The binder covered a mostly helical surface of a DUF2059 domain-containing protein from an unclassified Caulobacter, where nonpolar side chains lay among glutamines, threonines and arginines. The binder was an 84-residue minibinder with three helices. Structures, and the effect of each change on binding, were computed rather than measured.

Target: MNTFTRILGAASVAAAALAGPSGVQAQPAAAPASPAKPVAVTPEQIAQGRRLLRAMNLEAGVTRTLDMLIGQTREQTISQVKDLPVEKQRPVMDAFASAVEAPRTRLTQGVLDDLAAYYATQLSTAEINDLSTFYETPLGQKAVLTPDAMTPQENEQLGAYALEHPQFMRVLQLAPGTMETTRTSLQRRGPVFRAAFTRSYCANLGKIGMTNTSCPKPAAKKK

Starting binder: MRRERFRRRLRRIPRFYRRLFGLDEDSEEFEEAFRDYVEIFENSGDDGEEDAESFLKSRKDYLDAVDEFFIEFAEEVYDILFDD

Modelled complex:
């Protein structure tokens, strides 16, 4: 069984479900995609794309990757604050944890919205709804979350569904664009995340009396 | 300079972190799953090798951006706490 979702990183792609029962197969010559979407993506299309991301476990994957990156920075900071007096080490790290929560949530939601919009430009509303409905079934969830536990009968059922619904192969083929969309989203949203974090962290550090920082002080104490 | 030593240390951490969370590009588990995924592209049409190369490039570019996100965030925290 393909372990695709384990190792492709932040923009997990649900191709593991498509790879299992079919093994490997060529595309039919007469399986064109749905018509292109010439209009801008609406809030309703974003919501439908978000449903698909949840159903394919991509939302959990993006969230886990961003939590992992923030956690790595937290661990590095723990190592660095060991140079501070011991009584300040925990308050500085508590300030970090408090400051990162809202910016992390906004970053995660923004990246997920960008991915939802990407799927809405690549798949019709009907295709998104059909995929979401399948992945929300017990079989679809098993295929995404625990593909190694699929029985031969379950693999046959998945293969029969994939044959009747060519959008499965289209989701697999969107993996490069999924990763590219996540990459550009991170690059665009990273500075906003850091600025919001820095404002909150500096405020929290001020509240615990940290005076030897390079935080900008807007009014009362800035030199 | 202390800041430059800190930056050099940060660049080593992304590989260690990837190994801890199963994102190690050098692991046998990654290579097997990646080969399975590339094979799907290779057998999905006449352009299989080009699709596989596009996927590999997209993955590398994505991982580089993930590493840069970590480095830039860690540098921001370091500068707040320790920059004169």
């Amino acid at each position: 069984m393909n372990t695709f979702t384990r190792i492709l990183g932040a923009a997990s792609v649900a191709a593991a479900a498509l790879a299992g029962p079919s093994g490997v197969q060529a595309q039919p010559a007469a399986a064109p995609a749905s018509p292109a979407k010439p209009v801008a993506v609406t809030p309703e299309q974003i919501a439908q794309g978000r449903r698909l991301l949840r159903a394919m476990n991509l939302e959990a994957g993006v969230t886990r990757t961003l939590d992992m990156l923030i956690g790595q920075t937290r661990e590095q900071t723990i190592s660095q604050v060991k140079d501070l007096p011991v009584e300040k080490q925990r308050p500085v790290m508590d300030a970090f944890a408090s400051a990162v929560e809202a910016p992390r949530t906004r970053l995660t939601q923004g990246v997920l919205d960008d991915l939802a919009a990407y799927y809405a430009t690549q798949l019709s509303t009907a295709e998104i709804n059909d995929l979401s409905t399948f992945y929300e079934t017990p079989l679809g969830q098993k295929a995404v979350l625990t593909p190694d536990a699929m029985t031969p009968q379950e693999n046959e059922q998945l293969g029969a569904y994939a044959l009747e619904h060519p959008q499965f192969m289209r989701v697999l083929q969107l993996a490069p664009g999924t990763m590219e969309t996540t990459r550009t989203s991170l690059q665009r949203r990273g500075p906003v995340f850091r600025a919001a974090f820095t404002r909150s962290y500096c405020a929290n550090l001020g509240k615990i009396g940290m005076t030897n920082t390079s935080c900008p002080k807007p009014a009362a104490k800035k030199k | 300079m202390r800041r430059e030593r800190f930056r050099r240390r940060l660049r080593r951490i992304p590989r260690f972190y990837r190994r801890l969370f199963g994102l190690d590009e050098d692991s046998e588990e990654f290579e097997e799953a990646f080969r399975d995924y590339v094979e799907i592209f290779e057998n999905s049409g006449d352009d299989g090798e080009e699709d596989a190369e596009s996927f590999l490039k997209s993955r590398k570019d994505y991982l580089d951006a993930v590493d840069e996100f970590f480095i830039e965030f860690a540098e921001e925290v370091y500068d707040i706490l320790f920059d004169d």

The first mutant had tryptophan in place of Tyr17 and leucine in place of Asn43. Tyr17, in the binder's first helix, had lain against target Met68 and Gln72 and hydrogen-bonded to the Met68 backbone; Asn43, in the second, had no steady partner. Predicted binding remained comparable. The indole gave up that bond but reached target Leu69, perhaps an even trade, while Leu43 only grazed the target.

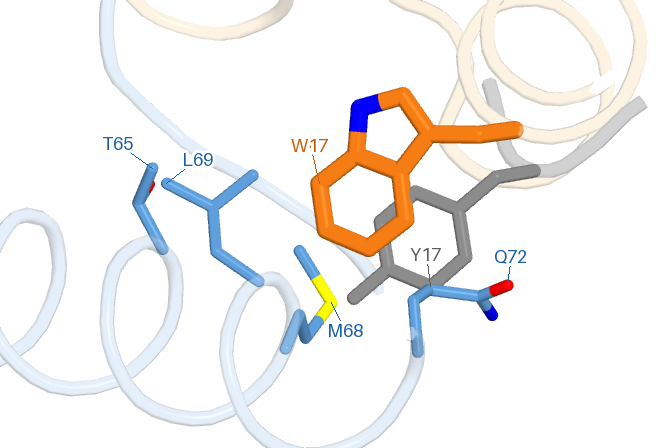
Tryptophan in place of Tyr17 near target Met68, Leu69 and Gln72, with the old side chain gray, the new one orange and target residues blue. Only one of the repeated predictions is pictured each time, with dashes for its possible hydrogen bonds; a bond that most other predictions lack is treated as absent in the text.

Next came arginine in place of Phe55 and leucine in place of Phe73, both in the third helix. Phe55 had rested on target Ala175 and Met179, and Phe73 among target Ile70, Thr73, Phe96, Val100, Phe193 and Phe197. The pair was a severe setback for predicted binding. No reliable pose emerged; a charge on a nonpolar patch or an underfilled pocket could each have been responsible.

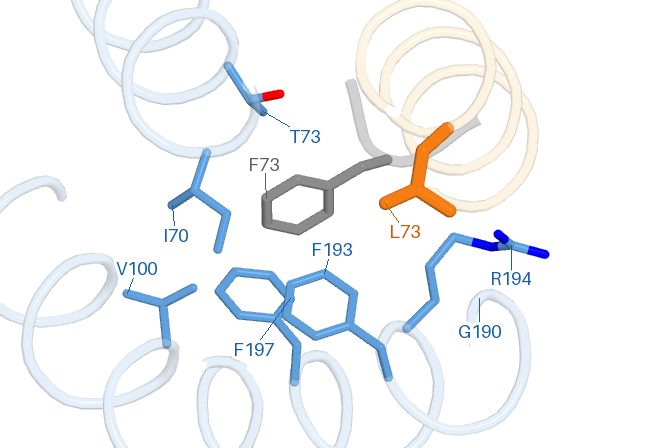
Leucine in place of Phe73, laid onto the earlier pose, amid target Ile70, Val100, Phe193 and Phe197.

Another mutant carried tyrosine in place of Phe41, which had touched target Leu172 and Gln173, and leucine in place of Phe82, which had met target Gln80 from the binder's tail. It was predicted to bind as well as the baseline. The pose shifted, Tyr41 hydrogen-bonded to the target's Leu172 backbone, and binder Tyr78 and Leu81 engaged Gln80, possibly compensating for Leu82's faint contact.

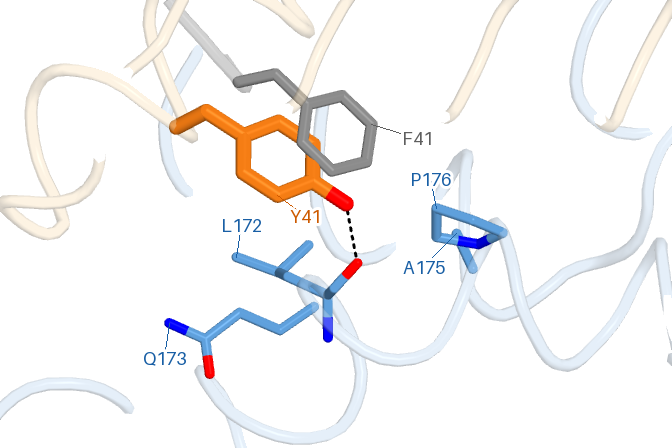
Tyrosine in place of Phe41, beside target Leu172 and Gln173.

Leucine in place of Tyr17, the neighbour of target Met68 and Gln72, was paired with aspartate in place of Glu76, which had hydrogen-bonded to target Thr198. The computed verdict was neutral. Leu17 kept only Gln72, and the shorter Asp76 formed a salt bridge with target Arg194, apparently an adequate substitute.

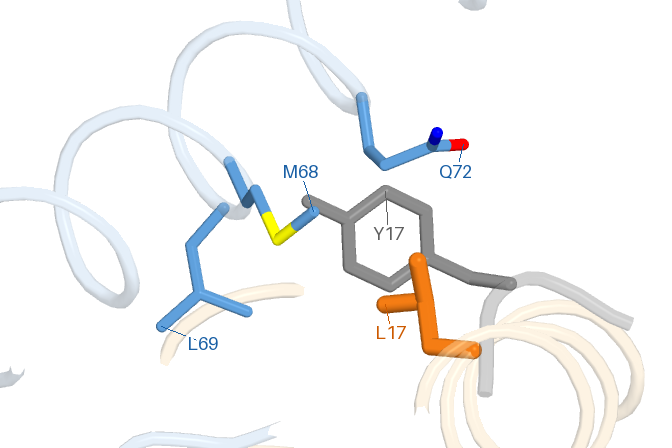
Leucine in place of Tyr17, near target Met68, Leu69 and Gln72.

Histidine in place of Tyr17 came with tyrosine in place of Arg59, a third-helix residue that had leaned on target Met179. Modelled binding stayed about level. In a shifted pose, His17 hydrogen-bonded to target Gln72 and Tyr59 retained Met179. The original hydrogen bond from position 17 seemed dispensable.

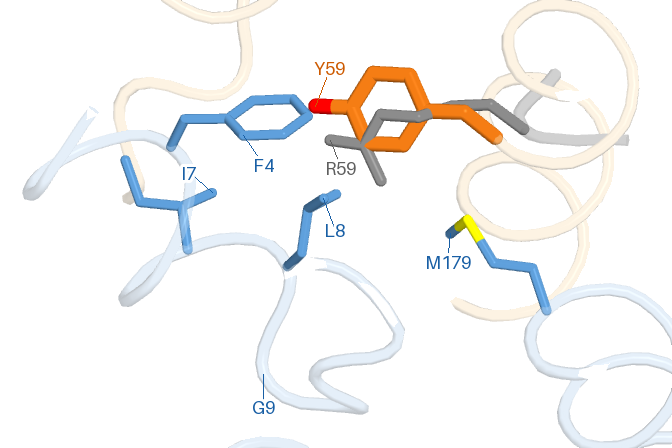
Tyrosine in place of Arg59, near target Phe4, Leu8 and Met179.

Then came tryptophan in place of Phe55, on target Ala175 and Met179, and tyrosine in place of Phe73, in the nonpolar pocket. This was a setback for predicted binding. The binder moved, Trp55 lost Ala175, and Tyr73 exchanged target Val100 for Arg194. Burying a hydroxyl is costly, and an indole may have been too bulky, but the two effects could not be separated.

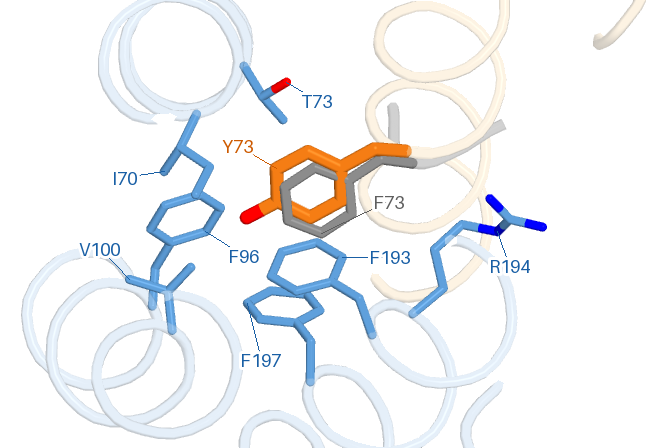
Tyrosine in place of Phe73, among target Phe96, Val100, Phe193 and Phe197.

The following mutant had aspartate in place of Phe70 and arginine in place of Ile80, again in the third helix. Phe70 had covered target Gln72 and Thr73; Ile80 had sat against target Thr198 and Tyr201, its backbone bonded to that of target Ser214. It was predicted to be a far weaker binder. No trustworthy pose was found, plausibly because charged groups had to shed water at sites suited to nonpolar ones.

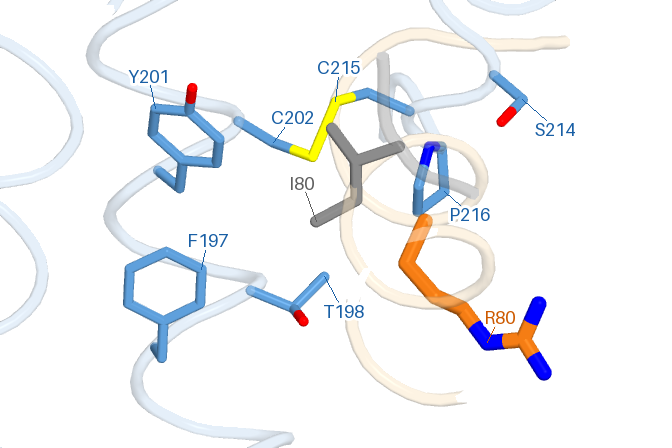
Arginine in place of Ile80, laid onto the earlier pose, near target Thr198, Tyr201 and Ser214.

Leucine in place of Phe6, which had reached target Gln76 and Gln80 from the first helix, accompanied methionine in place of Phe30, which had no lasting target contact. The prediction came out neutral. The pose shifted and neither new residue held the target, suggesting that this baseline could spare the Phe6 ring.

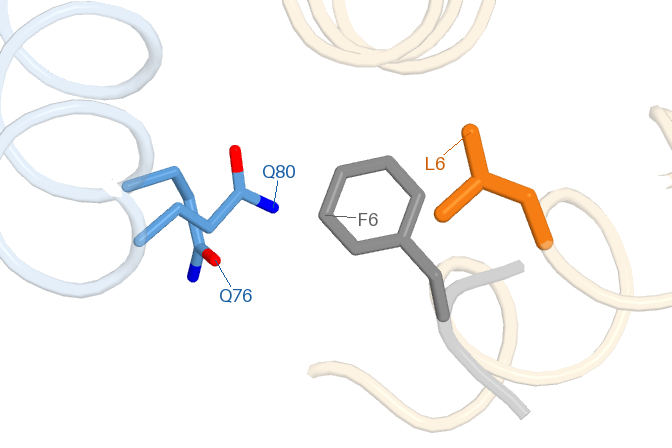
Leucine in place of Phe6, with target Gln76 and Gln80.

Tyrosine in place of Phe30 was tried with glutamine in place of Glu72, the salt-bridge partner of target Arg194. Expected binding remained comparable. Tyr30 stayed off the target, and in the adjusted pose the binder's Gln72 hydrogen-bonded to Arg194, so a neutral polar partner apparently sufficed.

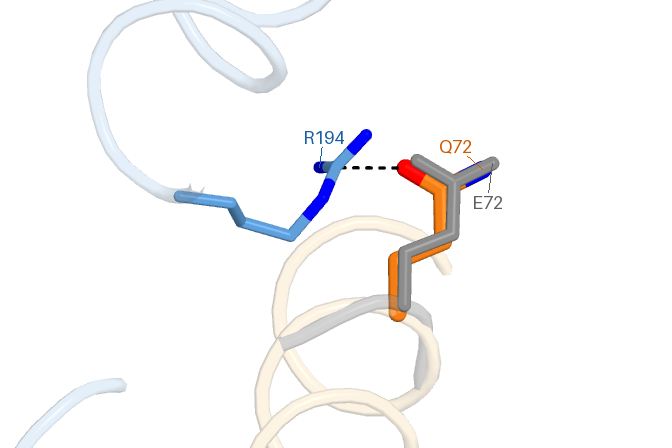
Glutamine in place of Glu72, facing target Arg194.

Glutamate in place of Phe6 was combined with glycine in place of the binder's Asp83. The ring had touched target Gln76 and Gln80, and the aspartate's backbone had bonded to target Ser214. The changes were neutral for predicted binding. The pose moved and Glu6 found no partner, but Gly83 kept the backbone bond, which needs no side chain.

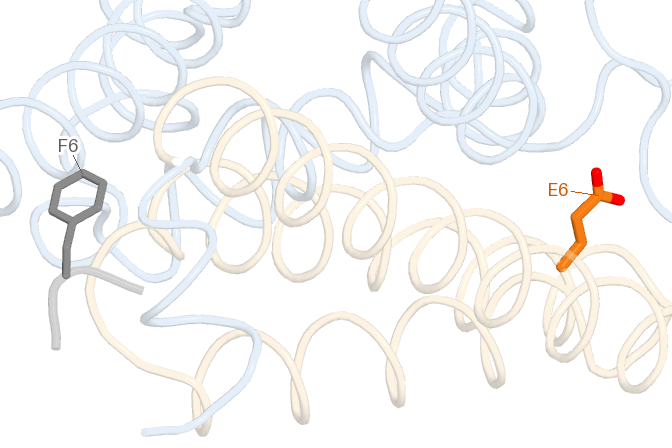
Glutamate in place of Phe6, with the old binder laid onto the new pose and no target residue close enough to draw.

The next mutant had valine in place of Asp46, a loop residue without a steady target partner, and tyrosine in place of Arg59, on target Met179. It was a stronger binder in the prediction and became the baseline. The pose shifted, Val46 brushed target Gln173, and Tyr59 stayed on Met179. These contacts hardly explained the gain. Tyr59 had brought no net benefit alongside His17, so removing the loop's charge may have mattered, alone or in combination.

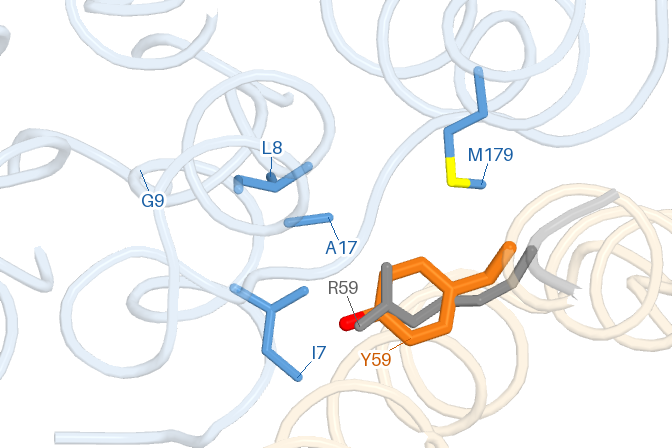
Tyrosine in place of Arg59, near target Ile7, Leu8 and Met179.

Onto that design went threonine in place of Asp51, which had skimmed target Gln173 and Pro176, and serine in place of Ala74, which had just reached target Thr73. The computed result was an improvement, and both third-helix changes joined the baseline. Thr51 settled against Pro176, and Ser74 hydrogen-bonded to Thr73. A methyl-bearing side chain probably suited the proline ring better than a carboxylate, and the serine supplied a matching hydroxyl, though neither was tested alone.

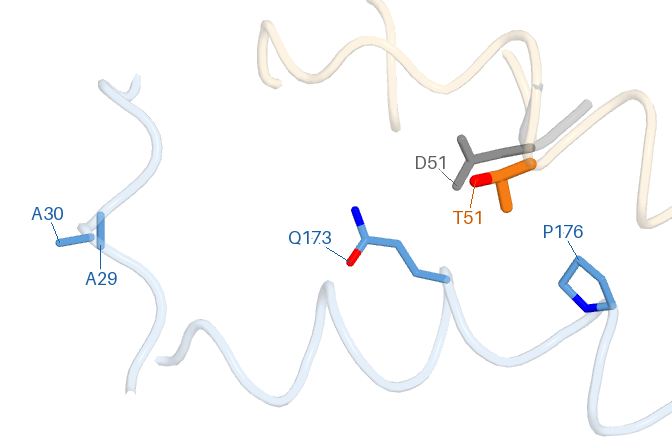
Threonine in place of Asp51, beside target Gln173 and Pro176.

Glutamate in place of Phe6 and glycine in place of Asp83 then returned on the new baseline, where Phe6 touched target Gln80 and the binder's Asp83 grazed target Thr213 and Ser214. Predicted binding deteriorated. Gly83 bonded to Ser214 through its backbone, but Glu6 had no partner, the pose shifted, and binder Arg2 lost its salt bridge to the target's own Asp83. The first helix loosened, which may explain why a previously tolerated pair now carried a cost.

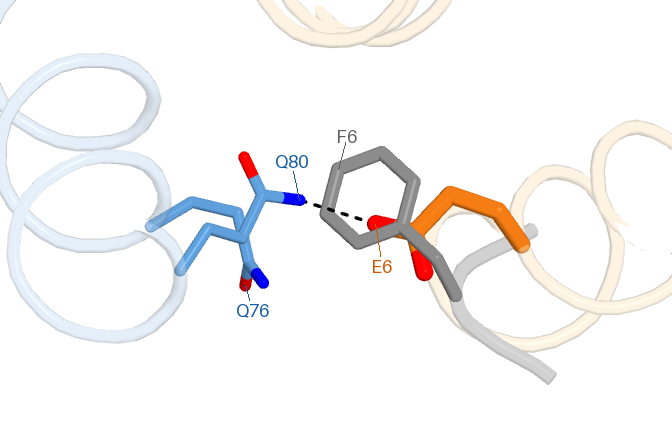
Glutamate in place of Phe6, with target Gln76 and Gln80.

Tryptophan in place of Tyr17, by then lying on target Met68, Leu69 and Gln72, was joined by leucine in place of Ser44, a second-helix residue just within reach of target Leu18 and Met169. This set predicted binding back. Leu44 engaged both neighbours, but Trp17 lost Gln72, binder Ile40 left Met169, and the Arg2 salt bridge disappeared. Since Trp17 had been tolerated earlier, crowding by Leu44 or the altered baseline may have been to blame.

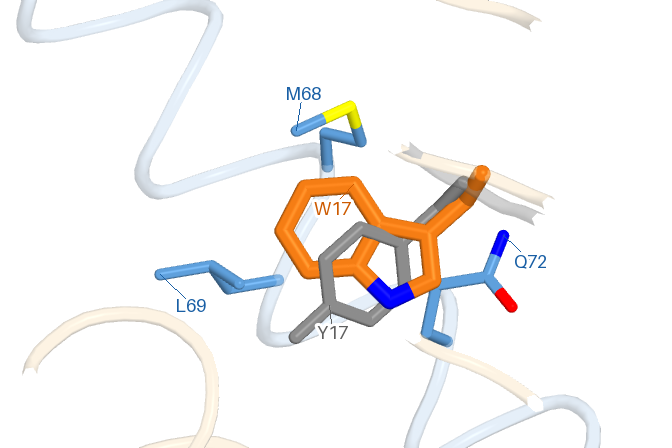
Tryptophan in place of Tyr17, near target Met68, Leu69 and Gln72.

A further mutant had tryptophan in place of Phe6, on target Gln80, and serine in place of the binder's Asp83, at the edge of target Thr213 and Ser214. It was predicted to match the baseline. Both new residues kept those contacts and the Arg2 salt bridge survived, consistent with a ring at position 6 steadying the first helix in this design.

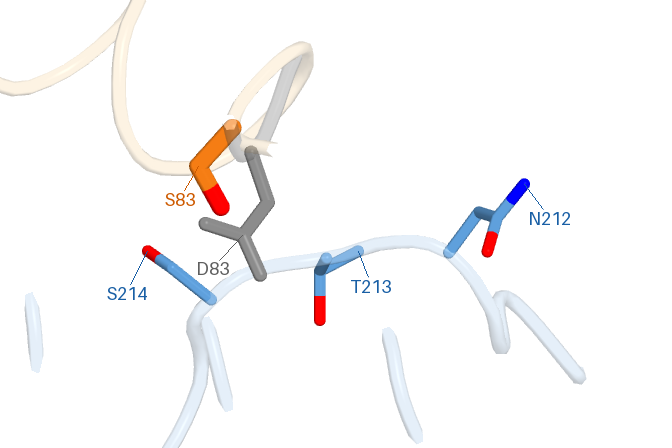
Serine in place of Asp83, near target Asn212, Thr213 and Ser214.

Glutamate in place of Ser58, which had touched target Pro176, came with glutamate in place of Asp61, which had sat near the like-charged target Glu180. The modelled effect was neutral. Both glutamates formed salt bridges with target Arg183, but Glu58 now lay close to Glu180, so repulsion may have cancelled the attraction.

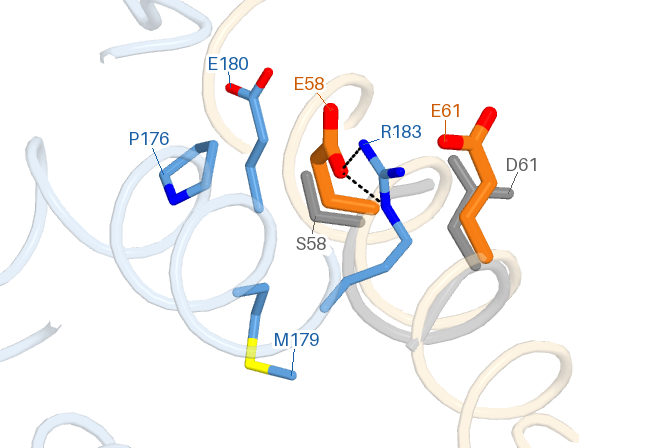
Glutamates in place of Ser58 and Asp61, near target Pro176, Glu180 and Arg183.

The best design thus carried Val46, Thr51, Tyr59 and Ser74, and was predicted, with a confidently modelled interface, to bind far better than the starting one.

Final binder: MRRERFRRRLRRIPRFYRRLFGLDEDSEEFEEAFRDYVEIFENSGVDGEETAESFLKSYKDYLDAVDEFFIEFSEEVYDILFDD

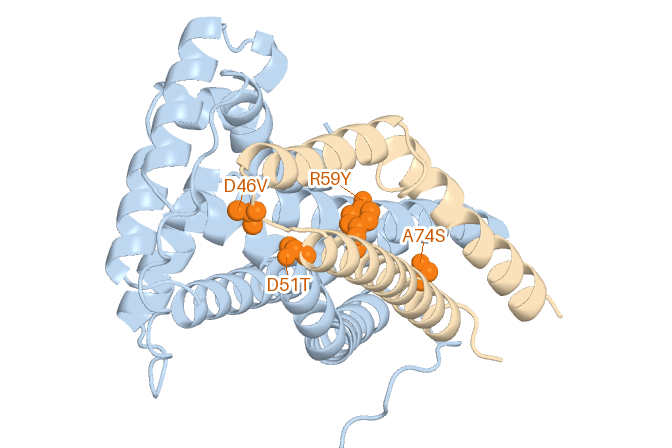
The final complex, with the target pale blue, the binder pale orange and side chains that differ from the start as orange spheres.

Overall, the predictions favored a third helix presenting a long nonpolar face: Phe55 on target Pro176 and Met179, Phe69 and Phe73 against the hydrophobic patch around target Phe193, Phe70 over target Thr73, and Ile80 and Leu81 on target Tyr201. Every pair of changes involving binder positions 55, 70, 73 or 80 lowered predicted binding, even an aromatic pair, and those introducing charge did most harm.

Around that core, the predictions favored uncharged residues at binder positions 46, 51 and 59, with threonine against target Pro176, and a small hydroxyl at 74 for target Thr73, all supported only in pairs. Binder positions 72 and 76 accepted alternative polar partners for target Arg194, and 17 and 30 were permissive in the starting design. In the improved design, the predictions argued for keeping a ring at 6, avoiding added bulk at 17 and 44 together, and expecting little from extra acids near target Glu180.